Interviewer: The target is the RNA ligase/cyclic nucleotide phosphodiesterase from Chloropicon, possibly just one domain of it. Its sequence is: MTGETTTSPRTRTREGGKQQQYSLWITPQGRTGEGLGQIIGELAGKYETESFEPHVTLLSVFELQQEDLKSVEDSLSELARGTSPFEITLGSVVSGASFFQCVFLLCPVDGAPNADLVQLHQSVRKVLEGNEAVKVSLANPNYMPHLSLLYSGVQGEEKEGAKGQASAMLRERLPAEGGSSLSFGVRSFELYETPMGTGDNSTKSWRRVASFDLGG
The starting binder, a 66-residue minibinder, is: MSYEERLYRLLKRRMPLGSDEEIQFELRAVVSYMKEKYDLDDIEAFSDEELEEVIDEFPNSPEFLI

Predicted complex (target, then binder):
Amino acid sequence: MTGETTTSPRTRTREGGKQQQYSLWITPQGRTGEGLGQIIGELAGKYETESFEPHVTLLSVFELQQEDLKSVEDSLSELARGTSPFEITLGSVVSGASFFQCVFLLCPVDGAPNADLVQLHQSVRKVLEGNEAVKVSLANPNYMPHLSLLYSGVQGEEKEGAKGQASAMLRERLPAEGGSSLSFGVRSFELYETPMGTGDNSTKSWRRVASFDLGG
Amino acid sequence: MSYEERLYRLLKRRMPLGSDEEIQFELRAVVSYMKEKYDLDDIEAFSDEELEEVIDEFPNSPEFLI
């Protein structure tokens, strides 16, 4: 285990620019987006935690210098123009072991329902990993897409209760017709500034900085 | 027993109410974290105690989660 030192070359800013942290998200629109937003807000109120915009993670946090943002946005716009709109299918409501993966909907990745989502993720990684201006130091190499409904430190039976409440809200407000899974169309993806590492687990500084319309 | 099988059993102890689907998702997340942080040969040699330390360490890296 490494001890603390006064300075590490890995923590200093290279080339004189400020490193900022970003994420790529897909934000559900229309009735589904509004309903998920309402559920997220109500759960946040009930469990006394912060609300956030509903999203499926397309690419986890990555870093780049602010002066390189335009180049990255141009590359992502080009990728988006070459990508046809598709659908995301949401799966089970599940719970995890951490604050930022407390209660969430899975996006199943085995099989056809979300193959286009997986393909877009792979294309985004290729674009960013091929761009010398981008530091992809925080990217998760195994893609596990999900849509969070609650960020909280609750544990045990309280977390199981939160999962049950989320499931009930989904059934009541966003029922899937004919027994099919909840799904939504994807016509864009978004770049968010998502500063991490402050230690307070706050979502208040997260904000959208760009949107990239898919072609078609 | 592979490190993944040992990790699953350790995660199940920490998630006693967790379904197999939930524990498998957490397992994949922790394995991804380990592979980004450590060499495969080192991971395969981890003791159960070292695996438990990884489980405790993983939630402190929220950038893998959002």
Every structure here is modelled, and every change in binding is read from a structure prediction model's own scoring of the interface; nothing has been measured.

Interviewer: The first candidate carries four mutations: Glu21Asp, Glu22Gln, Glu26Pro and Leu65Lys. In the baseline, Glu21 rests against the target's Leu106. Glu22 touches Val94, hydrogen-bonds to Ser95 and forms a salt bridge with Lys163, though it also sits near the like-charged Glu160. Glu26 hydrogen-bonds to the backbone of Ala97, and Leu65 lies against Phe100 and Gln101. Does this set weaken the interaction between the binder and the target?

Designer: Yes, the interaction is predicted to weaken, so the baseline stays. The model can't place this candidate with confidence, which leaves no new contacts to read. Glu22Gln removes the charge that pairs with Lys163, which may contribute, but four changes at once can't be untangled.

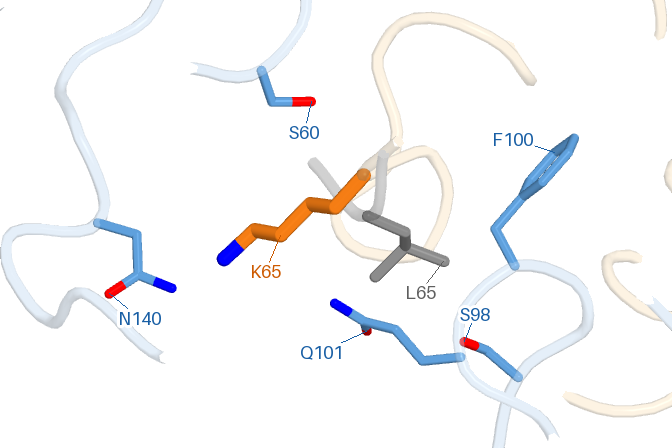
Leu65Lys on the binder, old side chain gray and new one orange, with the target's Ser60, Ser98, Phe100, Gln101 and Asn140 in blue. The close-ups each come from a single predicted structure, whose polar contacts are dashed; only those that persist from model to model count as bonds in the text.

Interviewer: Next is a single mutation, Glu36Asp. Glu36, in the second helix, only grazes the target's Ser137, Leu138, Ala139 and Asn140. Would it help or hurt the interaction with the target?

Designer: Neither, really; predicted binding is about the same, and the baseline is unchanged. Asp36 settles against Leu138, while elsewhere Phe25 loses its contact with Gln101 and Pro62 loses Phe100. The acid is kept and merely shortened, which probably explains why so little changes.

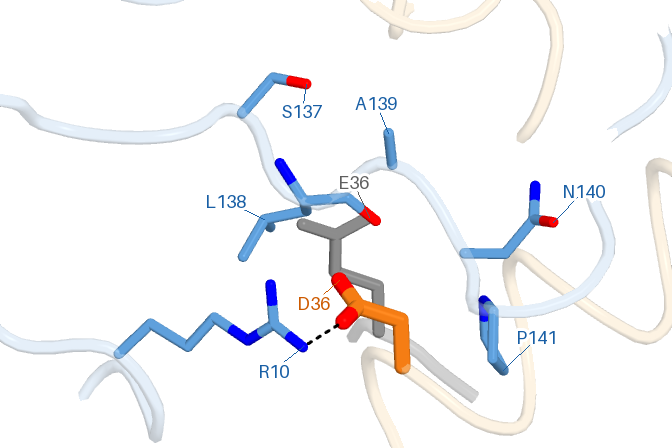
Glu36Asp on the binder, with the target's Arg10, Ser137, Leu138, Ala139, Asn140 and Pro141.

Interviewer: Another foursome: Glu21Tyr, Ser32Asn, Glu36Pro and Leu65Ser. Glu21 touches the target's Leu106, Ser32 hydrogen-bonds to Asn140, Glu36 is still at the edge of contact, and Leu65 covers Phe100 and Gln101. Should I expect a boost in binding?

Designer: No, expect a steep decline, by the model's reckoning. The baseline stays. The predicted complex is too uncertain to show what the new side chains do. Proline fits poorly inside a helix, so Glu36Pro is a reasonable suspect, but nothing here isolates it.

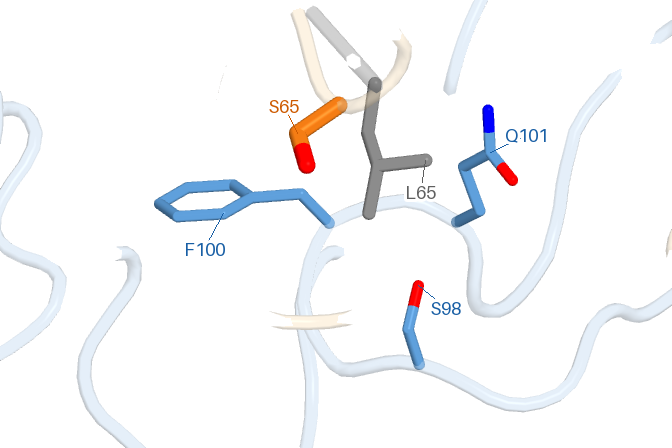
Leu65Ser on the binder, with the target's Ser98, Phe100 and Gln101.

Interviewer: Now Glu22Asp alone. Glu22 is the residue that bridges to the target's Lys163 and hydrogen-bonds to Ser95, with Glu160 close by. What does the mutation do to binding?

Designer: It weakens binding, according to the prediction, and the baseline keeps Glu22. Again the pose is unreliable, so the new contacts are unknown. Aspartate has the same charge on a shorter side chain, so it may not reach Ser95 and Lys163 as well.

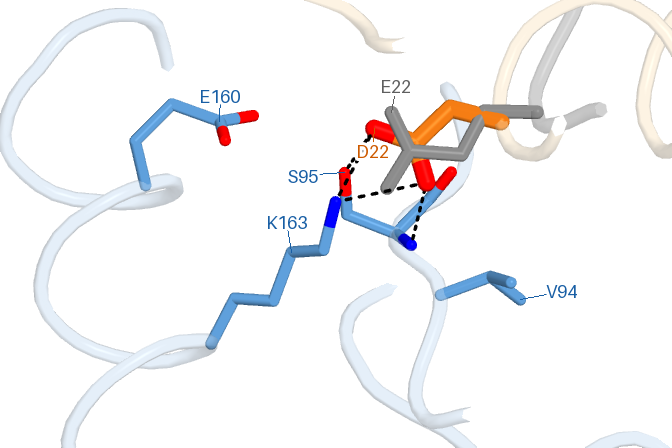
Glu22Asp on the binder, with the target's Val94, Ser95, Glu160 and Lys163.

Interviewer: The following candidate combines Glu22Asp with Glu36Asp, Phe64Leu and Leu65Glu. Glu22 and Leu65 have the contacts already described, Glu36 sits at the margin, and Phe64 brushes the target's Ser60 and Leu138. Does this combination weaken the interaction?

Designer: Yes, and by a large margin in the prediction, so the baseline holds. No trustworthy pose emerges. Glu22Asp is predicted to be harmful by itself and Glu36Asp neutral, so the first probably contributes. Phe64Leu and Leu65Glu may add to the damage, but their shares can't be separated.

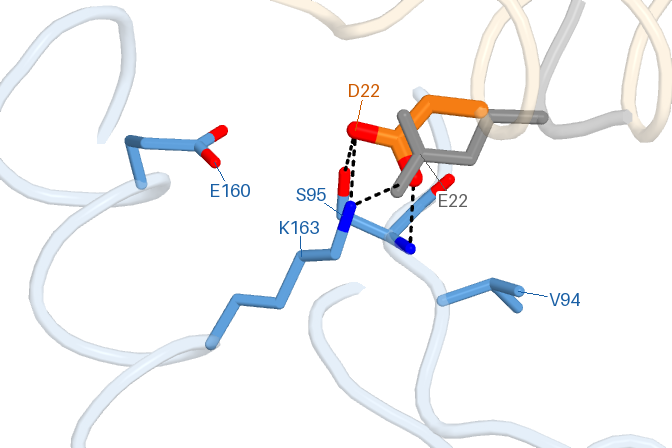
Glu22Asp on the binder, here as part of the four-mutation candidate, with the target's Val94, Ser95, Glu160 and Lys163.

Interviewer: Ser32Asn comes back, this time alone. Ser32 makes one hydrogen bond, to the target's Asn140. Would the mutation help or hurt?

Designer: Help, the model predicts, and Asn32 joins the baseline. The new side chain hydrogen-bonds to both Asn140 and Asn142, including the backbone of Asn142, and rests against both residues. A larger polar side chain likely suits this polar patch better than serine's short one. It also suggests that Ser32Asn wasn't what sank the earlier foursome.

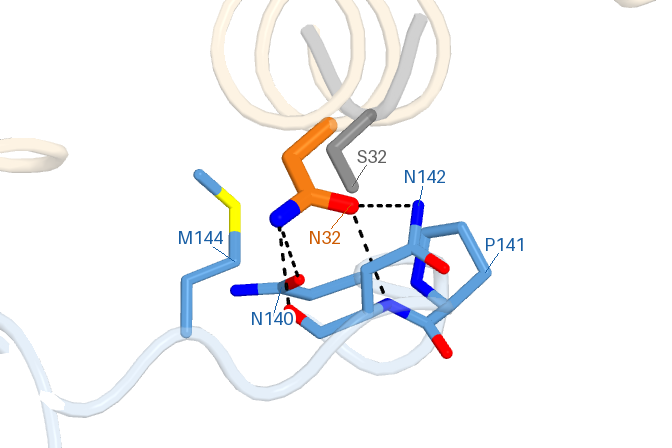
Ser32Asn on the binder, with the target's Asn140, Pro141, Asn142 and Met144.

Interviewer: On that new baseline come Lys35Arg, Glu36Asp, Lys37Phe and Leu65Gln. Lys35 touches the target's Pro141, Glu36 now hydrogen-bonds to Ser137, Lys37 has no lasting contact, and Leu65 still covers Phe100 and Gln101. Should I expect a boost?

Designer: Yes, a boost is likely, as modelled, and all four mutations are carried forward. Arg35 reaches Ala139 as well as Pro141. Asp36 keeps Ser137 and gains a salt bridge with the target's Arg14. Phe37 lies against Arg12 and Arg14, and its backbone bonds with Thr13. Gln65 keeps its neighbors and adds a backbone hydrogen bond to Gln101. Nearby, Tyr33 now bonds to Arg12, and Tyr38 meets Arg10 and Thr11. Replacing Lys37 also takes a positive charge away from an arginine-rich stretch, which may help, but the gain belongs to the set.

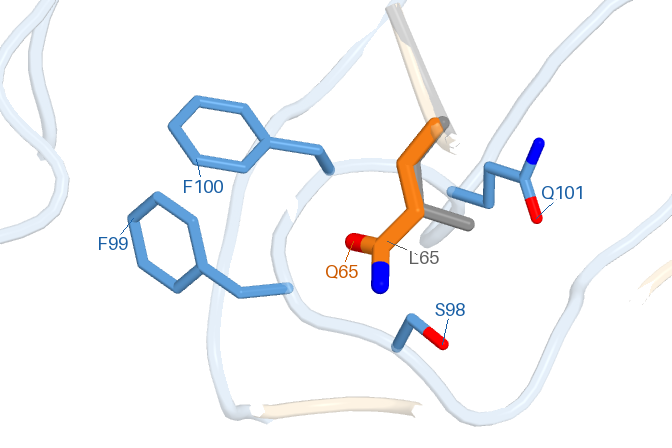
Leu65Gln on the binder, with the target's Ser98, Phe99, Phe100 and Gln101.

Interviewer: Now Ala29Tyr. Ala29 sits in the second helix, against the target's Met144. What does the mutation do to binding?

Designer: It weakens binding in the prediction, so Ala29 stays in the baseline. Tyr29 keeps Met144 and even adds Gln101, while Glu50 loses its contact with Pro9. The contact list doesn't really explain the drop; the tyrosine may simply be too bulky for this spot.

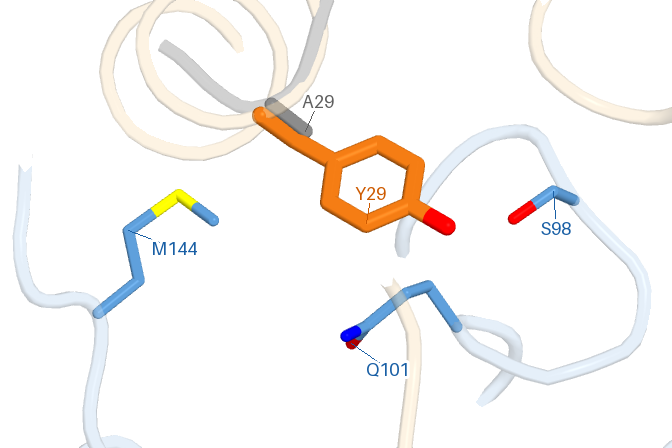
Ala29Tyr on the binder, with the target's Ser98, Gln101 and Met144.

Interviewer: Four more together: Leu17Lys, Ala29Met, Tyr33Lys and Arg35Lys. Leu17 lies against the target's Gly156, Glu157 and Glu160, Ala29 against Met144, and Arg35 against Ala139 and Pro141, while Tyr33 hydrogen-bonds to Arg12. Does this weaken the interaction?

Designer: Yes, it's predicted to weaken, and none of the four is kept. The binder shifts on the target. Lys17 and Lys33 find no lasting partner, Lys35 hardly reaches Ala139 and Asn140, and Met29 still meets Met144. Asp36 also loses its salt bridge with Arg14. Lys33 puts a positive charge near Arg12, a plausible handicap, though the blame can't be divided.

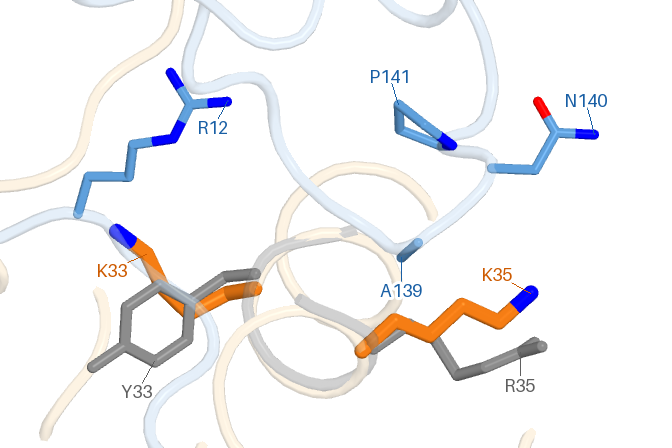
Arg35Lys and Tyr33Lys on the binder, with the target's Arg12, Ala139, Asn140 and Pro141.

Interviewer: Pro59Ile is next. Pro59, in the fourth helix, has only marginal contact with the target's Ser98. Would the mutation help or hurt?

Designer: Help, by the model's estimate, and Ile59 enters the baseline. It rests against Ala97, while Met15 gains Gly96 and Ala97, and Glu26 gains Gly96. Some contacts go, including Tyr33's bond to Arg12. Isoleucine's larger greasy side chain probably covers this small nonpolar patch better.

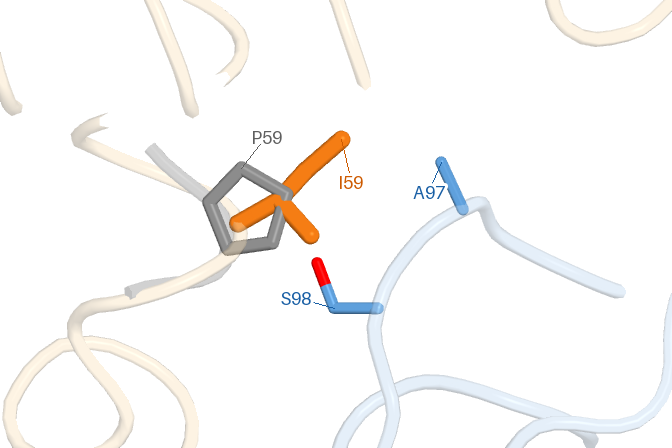
Pro59Ile on the binder, with the target's Ala97 and Ser98.

Interviewer: Then Phe25Tyr. Phe25 sits among the target's Phe104, Leu106 and Met144. Should I expect it to boost binding?

Designer: Yes, a boost is the prediction, and Tyr25 becomes part of the baseline. It keeps all three contacts, and its side chain adds a hydrogen bond to the backbone of Met144. Glu63 loses touch with Met196. The likely advantage is that tyrosine stays aromatic while gaining a polar group.

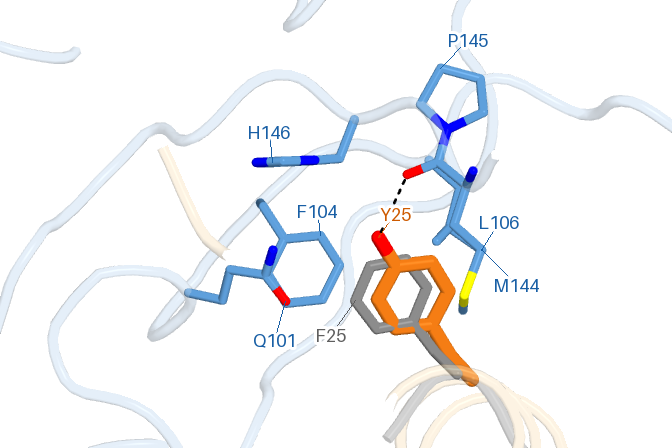
Phe25Tyr on the binder, with the target's Gln101, Phe104, Leu106, Met144, Pro145 and His146.

Interviewer: Glu57Asp, in the fourth helix. Glu57 just reaches the target's Arg10. What does the change do to binding?

Designer: Nothing notable; predicted binding holds steady, and Glu57 remains. Asp57 moves against Pro9, while Asn32 loses its packing with Asn142 and Tyr38 its packing with Arg10. A same-charge swap at the rim would be expected to matter little.

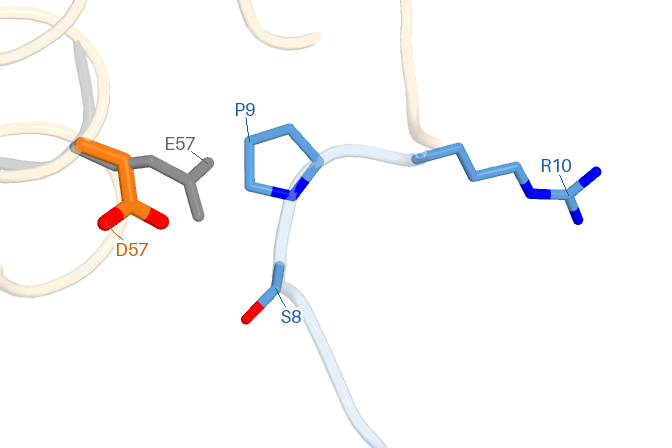
Glu57Asp on the binder, with the target's Ser8, Pro9 and Arg10.

Interviewer: Arg28Gln. Arg28 lies against the target's Met144. Does losing its charge weaken the interaction?

Designer: No, the interaction is essentially unaffected in the model, and the baseline keeps Arg28. Gln28 still meets Met144 and adds Asn142, while Asn32 loses packing on Asn142 and Phe64 loses Leu138. Arg28 has no charged partner on the target, so its charge probably contributes little.

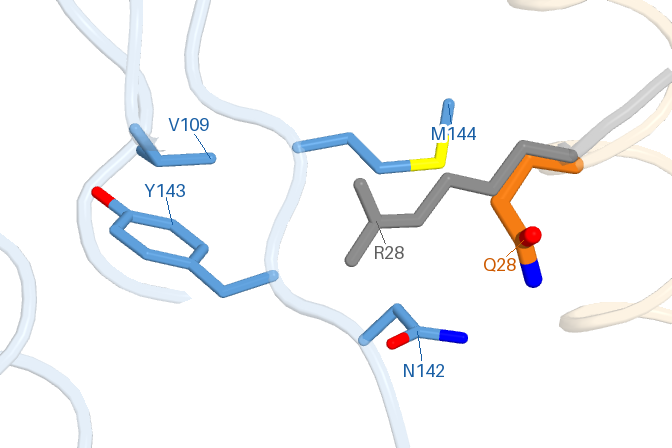
Arg28Gln on the binder, with the target's Val109, Asn142, Tyr143 and Met144.

Interviewer: Glu53Gln. Glu53 has only a faint contact with the target's Pro9. Would the mutation help or hurt?

Designer: Neither, really; the predicted change is negligible and the baseline stands. Gln53 skims Thr6 and Thr7 instead. Asn32 gains a hydrogen bond to Asn140 but loses packing on Asn142. With so little contact before or after, a flat result is unsurprising.

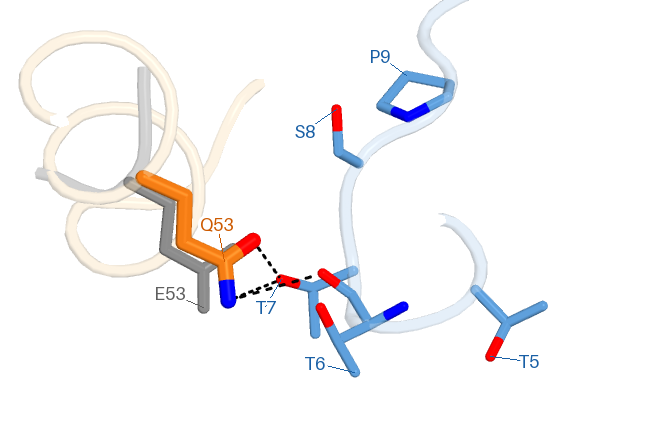
Glu53Gln on the binder, with the target's Thr5, Thr6, Thr7, Ser8 and Pro9.

Interviewer: Phe37Gln, Glu57Asp, Ile59Tyr and Pro62Met together. Phe37 lies against the target's Arg12, Glu57 is near Arg10, Ile59 meets Ala97, and Pro62 touches Phe100 and Met196. Should I expect a boost?

Designer: No, expect a severe decline, the model says, and the baseline stays as it is. The pose can't be trusted, so no replacement contacts can be named. Glu57Asp alone is predicted to be neutral, so the trouble probably lies with the other three, two of which give up nonpolar side chains or change their size. Which matters most is unknown.

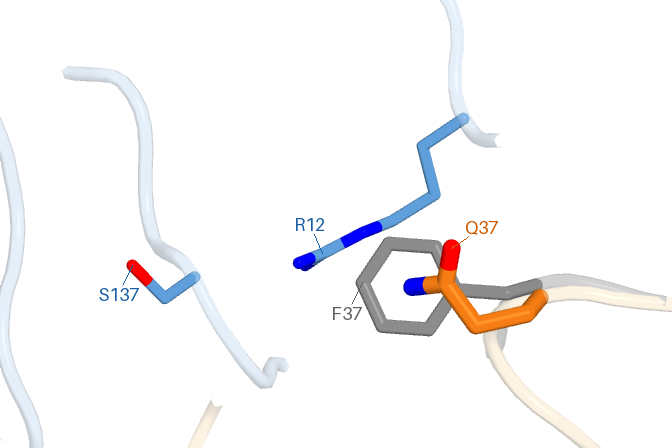
Phe37Gln on the binder, with the variant laid onto the earlier design's pose, and the target's Arg12 and Ser137.

Interviewer: So which design is the overall best?

Designer: The baseline that gained Phe25Tyr. It is predicted to bind far better than the start, and it carries Phe25Tyr, Ser32Asn, Lys35Arg, Glu36Asp, Lys37Phe, Pro59Ile and Leu65Gln.

Its sequence is: MSYEERLYRLLKRRMPLGSDEEIQYELRAVVNYMRDFYDLDDIEAFSDEELEEVIDEFINSPEFQI

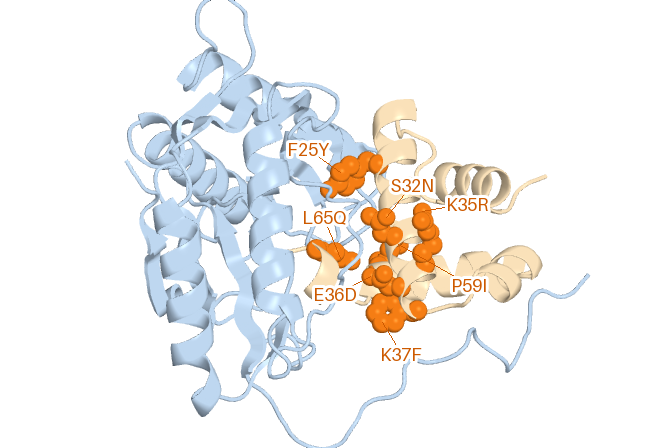
The whole complex, target pale blue and binder pale orange, with the side chains that differ from the starting design shown as orange spheres.

Interviewer: What does this target want from a binder?

Designer: The predictions favor a full-length glutamate at position 22, facing Ser95 and Lys163; aspartate there is expected to cost binding. Position 25 wants an aromatic side chain among Phe104, Leu106 and Met144, preferably tyrosine. Position 32 wants asparagine, to bond with Asn142. Position 59 favors a nonpolar side chain, with isoleucine predicted to beat proline beside Ala97.

Position 29 is best left as small alanine against Met144: tyrosine alone is predicted to hurt, and methionine appears only in a weaker group. At the binder's tail, Ile66 fills a pocket formed by Val61, Phe100, Met196 and Trp206, but no mutation tests it.

Other lessons are softer. Arg35, Asp36, Phe37 and Gln65 arrive together, so their separate value is unproven, although Asp36 alone is neutral in the starting design. Lysine, serine and glutamate at position 65 appear only in losing groups, as do proline at 26 and 36, lysine at 17 and methionine at 62. Avoiding them is cautious rather than established. Positions 28, 53 and 57 look tolerant of the gentle swaps tried, so they offer room for change but little expected gain.